Designing a minibinder against a bacterial acetyltransferase-like enzyme

The target is an acetyltransferase-like enzyme of the isoleucine patch superfamily.

Target sequence: MSDPTAIWDYGFRDLEIIELGERVSIGAYSEIIVFRRTKHSSLEGRLTLGDGVVISTGVNLRAAGGAISVGAGSAISQHCVVVAANHRLEPGAARIHTAWDETCCGVEIGMNVWIGAGCIVLPGARIGDNAVIAAGSVVRGEVPAGELWGGVPAKYIKTIE

Starting binder: SRIINIRVEGGPVVTLDLDDDGEEGKLAKELAKAMEKVRKDPDNEEYVEEFKRIYEKLAKKQR

Here is the predicted structure of the unmutated complex.
Amino acid sequence: MSDPTAIWDYGFRDLEIIELGERVSIGAYSEIIVFRRTKHSSLEGRLTLGDGVVISTGVNLRAAGGAISVGAGSAISQHCVVVAANHRLEPGAARIHTAWDETCCGVEIGMNVWIGAGCIVLPGARIGDNAVIAAGSVVRGEVPAGELWGGVPAKYIKTIE
Amino acid sequence: SRIINIRVEGGPVVTLDLDDDGEEGKLAKELAKAMEKVRKDPDNEEYVEEFKRIYEKLAKKQR
């Protein structure tokens, strides 16, 4: 169930690329942004939230320029940001006037993942099943299944089993 | 209750209360039906224009 204060932001033609499983909840003041196409990227956005996924309070999910998928039973805690694409960084270019990076984009979060409060999940992140991300972390790249990672940038802390 | 807030292509935020039996609730149900038509056939310009028209109408009433 989506909290009445949450906002869904998408294009008039983009409803088909939003897939929600059963018992998905979206917390208060969250903003869910999904666009199949943008002028900044040739890559499509898409959002998939598996069964029982919990998006807590004040979460920002931006599925444009790449897909965001969150596996069943996963939780994204309060005030997290999950972003599928960023501007390319080019020498001498105005920072927000470049096209989005198409080589490092999208976010895949597996099943039964717990992402702690205040985390930032950057484009290209792949978080395996049963992983845990400590609160306040910045995740980029791969987090193997069943591991606890944390920090800025996040790094291995322990294997949970 | 079944309440959702949507913003389409940077337009105003519109509240759909699908359990409201009043005028705005009737418009919300019409909008949901129009949205489902577009979901099933996003290249149908008539469906997209209907979605836009109802969205703008509901947005106007909620100002």

All structures and binding effects described here are predictions from computer models, and none has been measured.

Is I6→V, in the binder's first strand, predicted to help or harm binding relative to the parent, meaning the best design so far?

Result: Neither, really. Both isoleucine and valine rest against target Y10. Valine is one carbon smaller but has the same branched, strand-friendly shape, which seems sufficient here. The parent keeps I6.

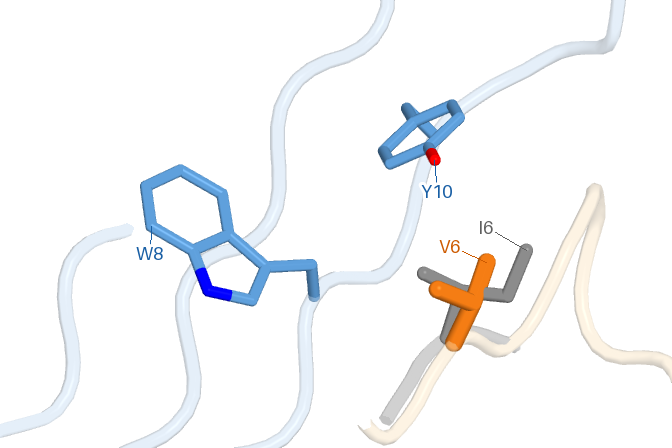
I6→V beside target W8 and Y10, with the old side chain in gray, the new one in orange and target residues in blue. Here and below, any dashes link polar atoms that lie close in one sampled model; the text follows the consensus of the predictions, so the two can differ.

How would you characterise the predicted effect of R39→H, in the binder's first helix?

Result: Unfavourable; predicted binding suffers. The long arginine lies along target L15 and E16, whereas the histidine mutant cannot be placed on the target with confidence. A short, mostly uncharged ring may be a poor substitute beside an acidic residue, but the uncertain model leaves that a guess. R39 stays.

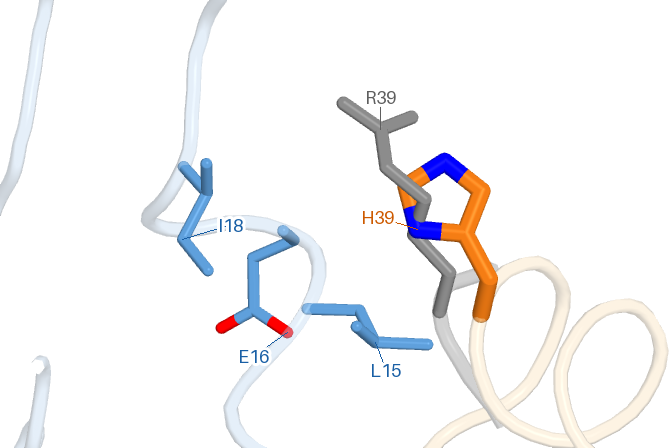
R39→H with target L15, E16 and I18.

Would E9→D, in the loop after the binder's first strand, be worth keeping for predicted binding?

Result: Yes, predicted binding improves greatly. Either residue makes a backbone hydrogen bond with target Y10, touches G11 and F12, and hydrogen-bonds to the backbone of F12. These unchanged contacts do not explain the gain, though the shorter aspartate may hold the same arrangement with less freedom to move. This mutant becomes the parent.

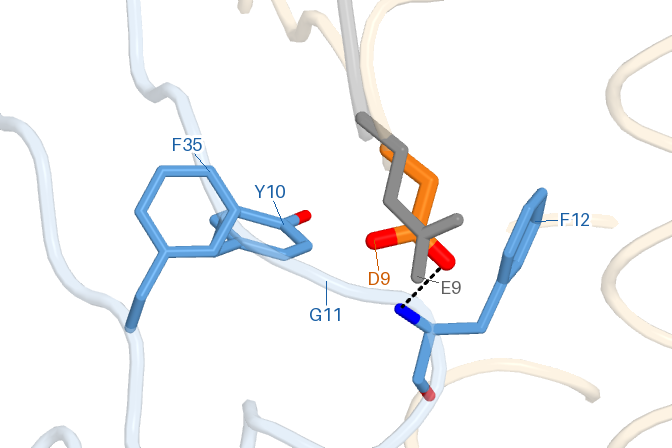
E9→D with target Y10, G11, F12 and F35.

Can you tell whether V8→M, in the binder's first strand, improves or worsens predicted binding?

Result: It worsens it considerably. Methionine meets target Y10, G11 and F12 just as valine does, but binder D9 loses touch with target G11, while binder R7 gains contact with target I7. The longer side chain may be nudging its neighbours out of position. The replacement is dropped.

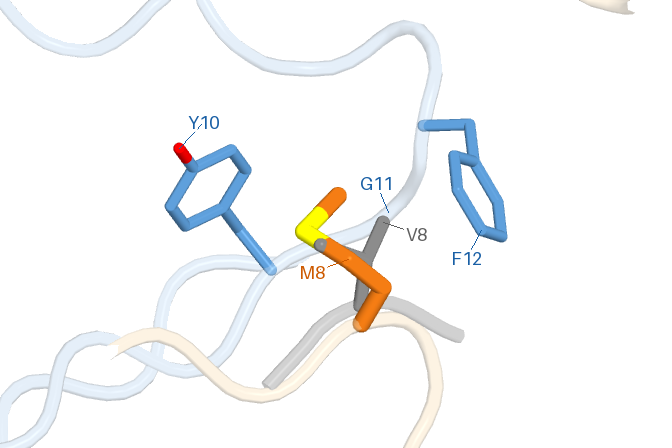
V8→M with target Y10, G11 and F12.

Suppose someone claims that V48→Y, in the binder's second helix, gives a better predicted binder than the parent. Do you agree?

Result: Disagree; it is predicted to bind far worse. Valine sits against target R13, and tyrosine reaches F12 as well. The large ring probably crowds this target loop, a reminder that an added contact need not be a useful one. V48 stays.

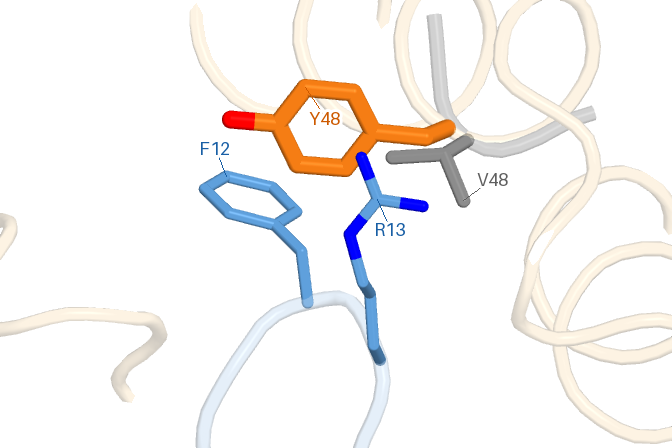
V48→Y with target F12 and R13.

Would E45→D, also in the binder's second helix, tighten or loosen the predicted grip on the target?

Result: Tighten it, in the model. Both acids form a salt bridge with the positively charged target R13, so the contacts alone do not account for the difference. Aspartate may simply present its charge at a more comfortable distance. D45 joins the parent.

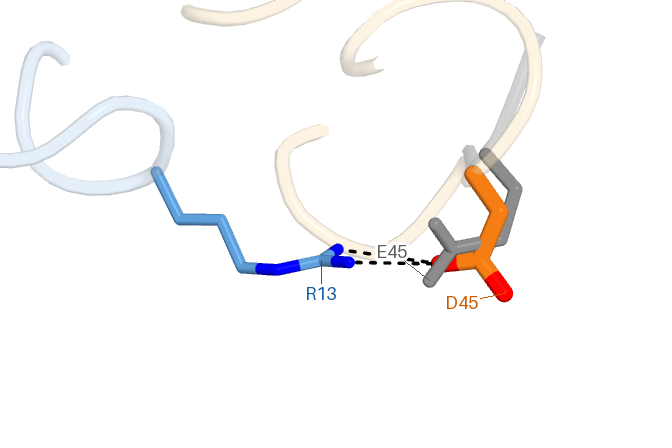
E45→D with target R13.

Does N5→S, in the binder's first strand, help or harm predicted binding?

Result: It helps. Serine keeps asparagine's hydrogen bond to the backbone of target P4 and its backbone pairing with W8, but gives up contact with I7. Meanwhile, binder I4 now touches target W8, and binder F51 reaches target L15. A smaller polar side chain may let the two proteins settle together more closely. S5 is carried forward.

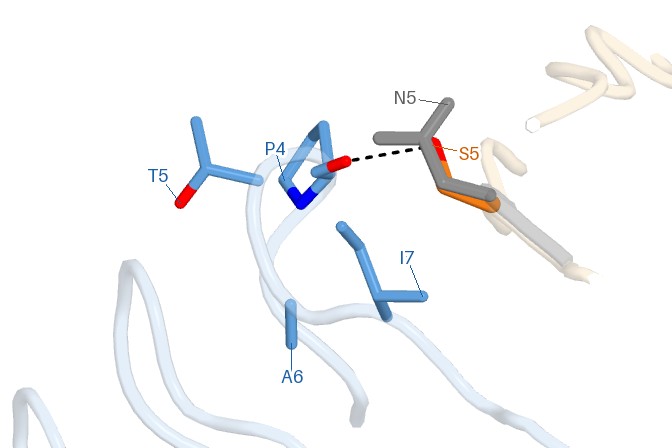
N5→S with target P4, T5, A6 and I7.

What is the predicted effect of V8→L/R39→K/F51→Q, which alters the binder's first strand and both helices?

Result: Favourable; predicted binding improves. Leucine keeps valine's contacts with target Y10 and F12 but leaves G11. Lysine still lies along target L15 and E16, without the hydrogen bond that the parent's arginine makes to the backbone of I18. At position 51, phenylalanine's nonpolar contacts with target F12 and L15 give way to a hydrogen bond from glutamine to the F12 backbone. Binder P42 also stops resting against target R13. This mutant cannot show which replacement deserves the credit, and all three enter the parent.

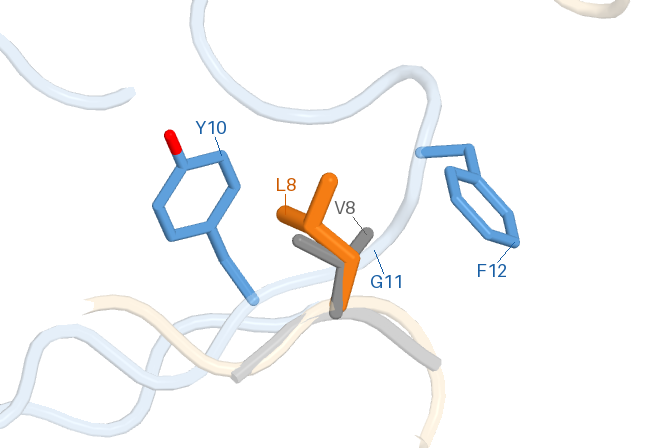
V8→L with target Y10, G11 and F12.

If K52→R were adopted in the binder's second helix, would predicted binding justify keeping it?

Result: Not especially; predicted binding barely changes. Lysine and arginine both lie against target F12. Each has a long hydrocarbon stem that can cover an aromatic ring, so the form of the charged tip seems to matter little. K52 stays.

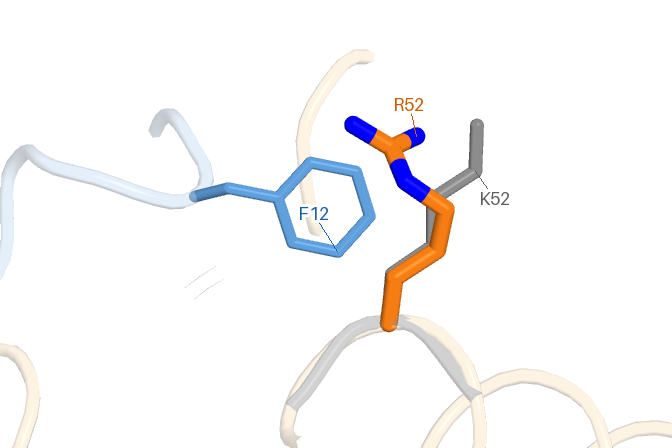
K52→R with target F12.

Does Q51→N, next door in the same helix, improve or worsen predicted binding?

Result: It worsens it. Glutamine hydrogen-bonds to the backbone of target F12, while asparagine only touches that residue. The amide group is the same, but on a stem one carbon shorter it apparently cannot reach its partner. The parent keeps Q51.

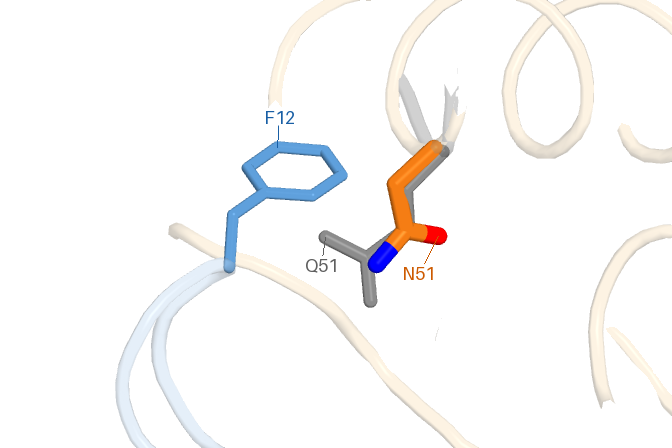
Q51→N with target F12.

The next claim is that P42→E, in the loop between the binder's helices, beats the parent in predicted binding. Agree or disagree?

Result: Disagree; predicted binding is much weaker. Proline rests against target E16 while its backbone hydrogen-bonds to R13. Glutamate makes no lasting contact with the target, and binder K39 loses target L15, although binder N44 gains a hydrogen bond to target R13. Proline's rigid ring probably shapes the loop, and a negative charge near target E16 may also be repelled. P42 stays.

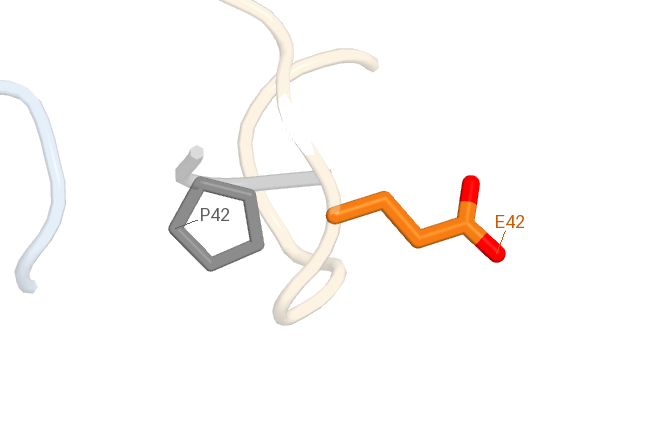
P42→E, with the old binder laid onto the new pose and no target residue close enough to be drawn.

Would M35→Q, in the binder's first helix, be expected to tighten or loosen the grip?

Result: Neither, most likely. Methionine makes a nonpolar contact with target L15, and the similarly sized glutamine hydrogen-bonds to target Y10 instead. One interaction appears to compensate for the other. The parent keeps M35.

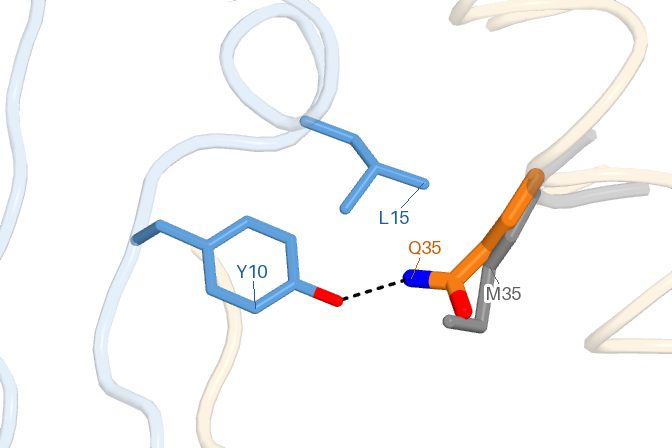
M35→Q with target Y10 and L15.

At the same binder position, is M35→W predicted to help or harm?

Result: It harms predicted binding severely. Tryptophan touches target L15 as methionine does, so no lost contact explains the drop. Since glutamine is tolerated, the likely trouble is the bulk and stiffness of the double ring in a space suited to a slender side chain. M35 stays again.

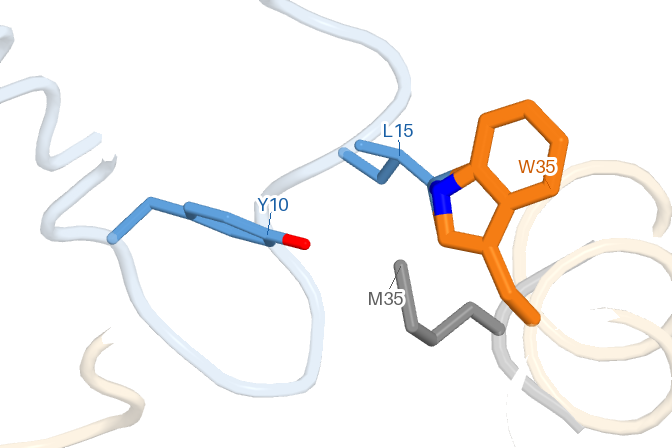
M35→W with target Y10 and L15.

How would you describe the predicted effect of L8→A, in the binder's first strand?

Result: Strongly unfavourable for predicted binding. Alanine still touches target Y10 and F12, and binder Q51 gains a hydrogen bond to target Y10. Yet a lone methyl group covers much less of two aromatic rings than leucine does, and probably leaves a gap. L8 is retained.

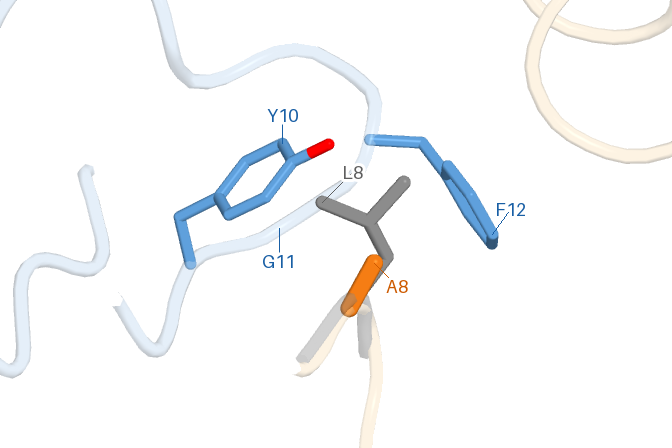
L8→A with target Y10, G11 and F12.

Would L8→V, which restores the binder's starting residue, be worth keeping for predicted binding?

Result: No, predicted binding declines sharply. Valine touches target Y10 and F12 and regains G11, but presumably fills the space less well. This reversal isolates one part of the earlier triple mutant: with K39 and Q51 present, leucine is strongly preferred. As methionine also fared poorly in an earlier parent, shape seems to count along with size. L8 stays.

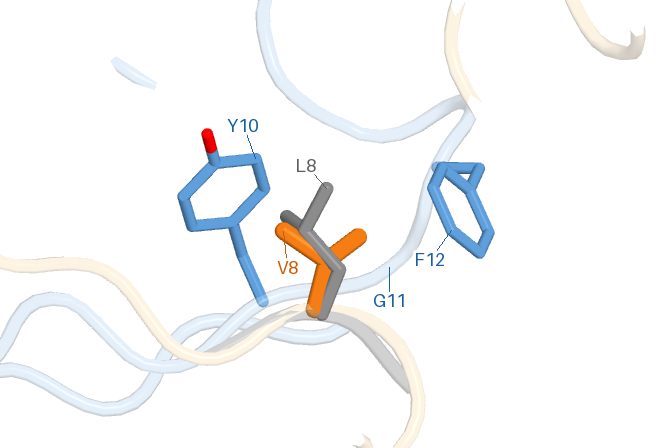
L8→V with target Y10, G11 and F12.

Can you tell whether S5→N/L8→P/K57→E, in the binder's first strand and second helix, improves or worsens predicted binding?

Result: It worsens it greatly. Asparagine keeps serine's hydrogen bonds to target P4 and W8 and touches I7 again. Proline, like leucine, meets target Y10 and F12, and position 57 has no steady contact with the target in either form. Binder R7, however, loses its backbone hydrogen bond with target Y10. Proline lacks a backbone NH and tends to distort strands, making it a natural suspect, but N5 has already fared worse than serine, and the blame cannot be divided. None of the three is kept.

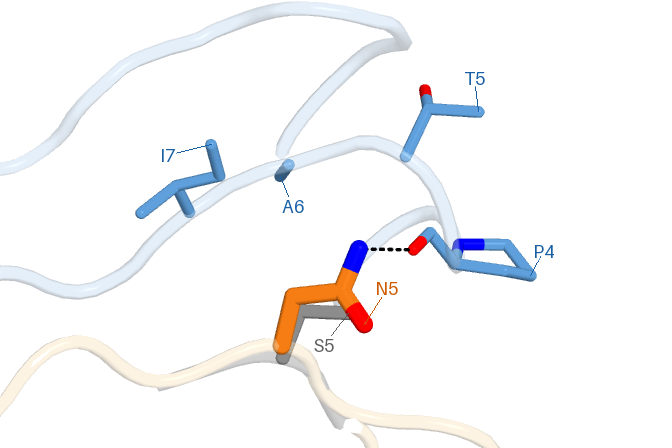
S5→N with target P4, T5, A6 and I7.

The best design overall carries N5→S/V8→L/E9→D/R39→K/E45→D/F51→Q. It is predicted to bind far better than the starting binder, and its interface is modelled with confidence.

Final binder: SRIISIRLDGGPVVTLDLDDDGEEGKLAKELAKAMEKVKKDPDNDEYVEEQKRIYEKLAKKQR

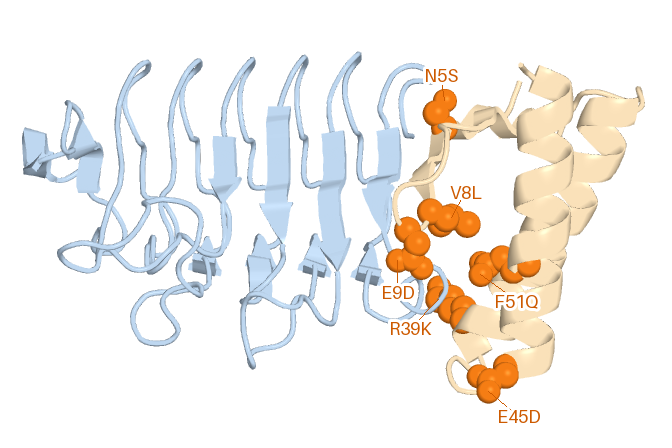
The whole final complex, with the target in pale blue, the binder in pale orange and the side chains that differ from the start as orange spheres.

The predictions favour a binder whose first strand pairs with the target's strand at W8 and Y10, through the backbones of binder S5, R7 and D9. Binder R7 adds a salt bridge to target D9. Short polar side chains are preferred at both ends of this stretch, serine at 5 and aspartate at 9. Between them, position 8 does best with leucine against target Y10 and F12, while position 6 accepts isoleucine or valine.

Around the target loop from F12 to E16, the models favour glutamine at binder position 51 over the shorter asparagine, for reaching the F12 backbone, and either lysine or arginine at 52, which covers F12 along with binder Y55. Target R13 is best met by aspartate at 45, a compact valine at 48 and the backbone of proline at 42. Beside target L15, a long basic side chain suits position 39, and a slender methionine or glutamine suits 35.

The predictions argue against large rings at binder positions 35 and 48, histidine at 39, glutamate at 42, and alanine, valine, methionine or probably proline at 8. Throughout, they tend to reward a side chain of fitting length and shape over one that merely touches more of the target.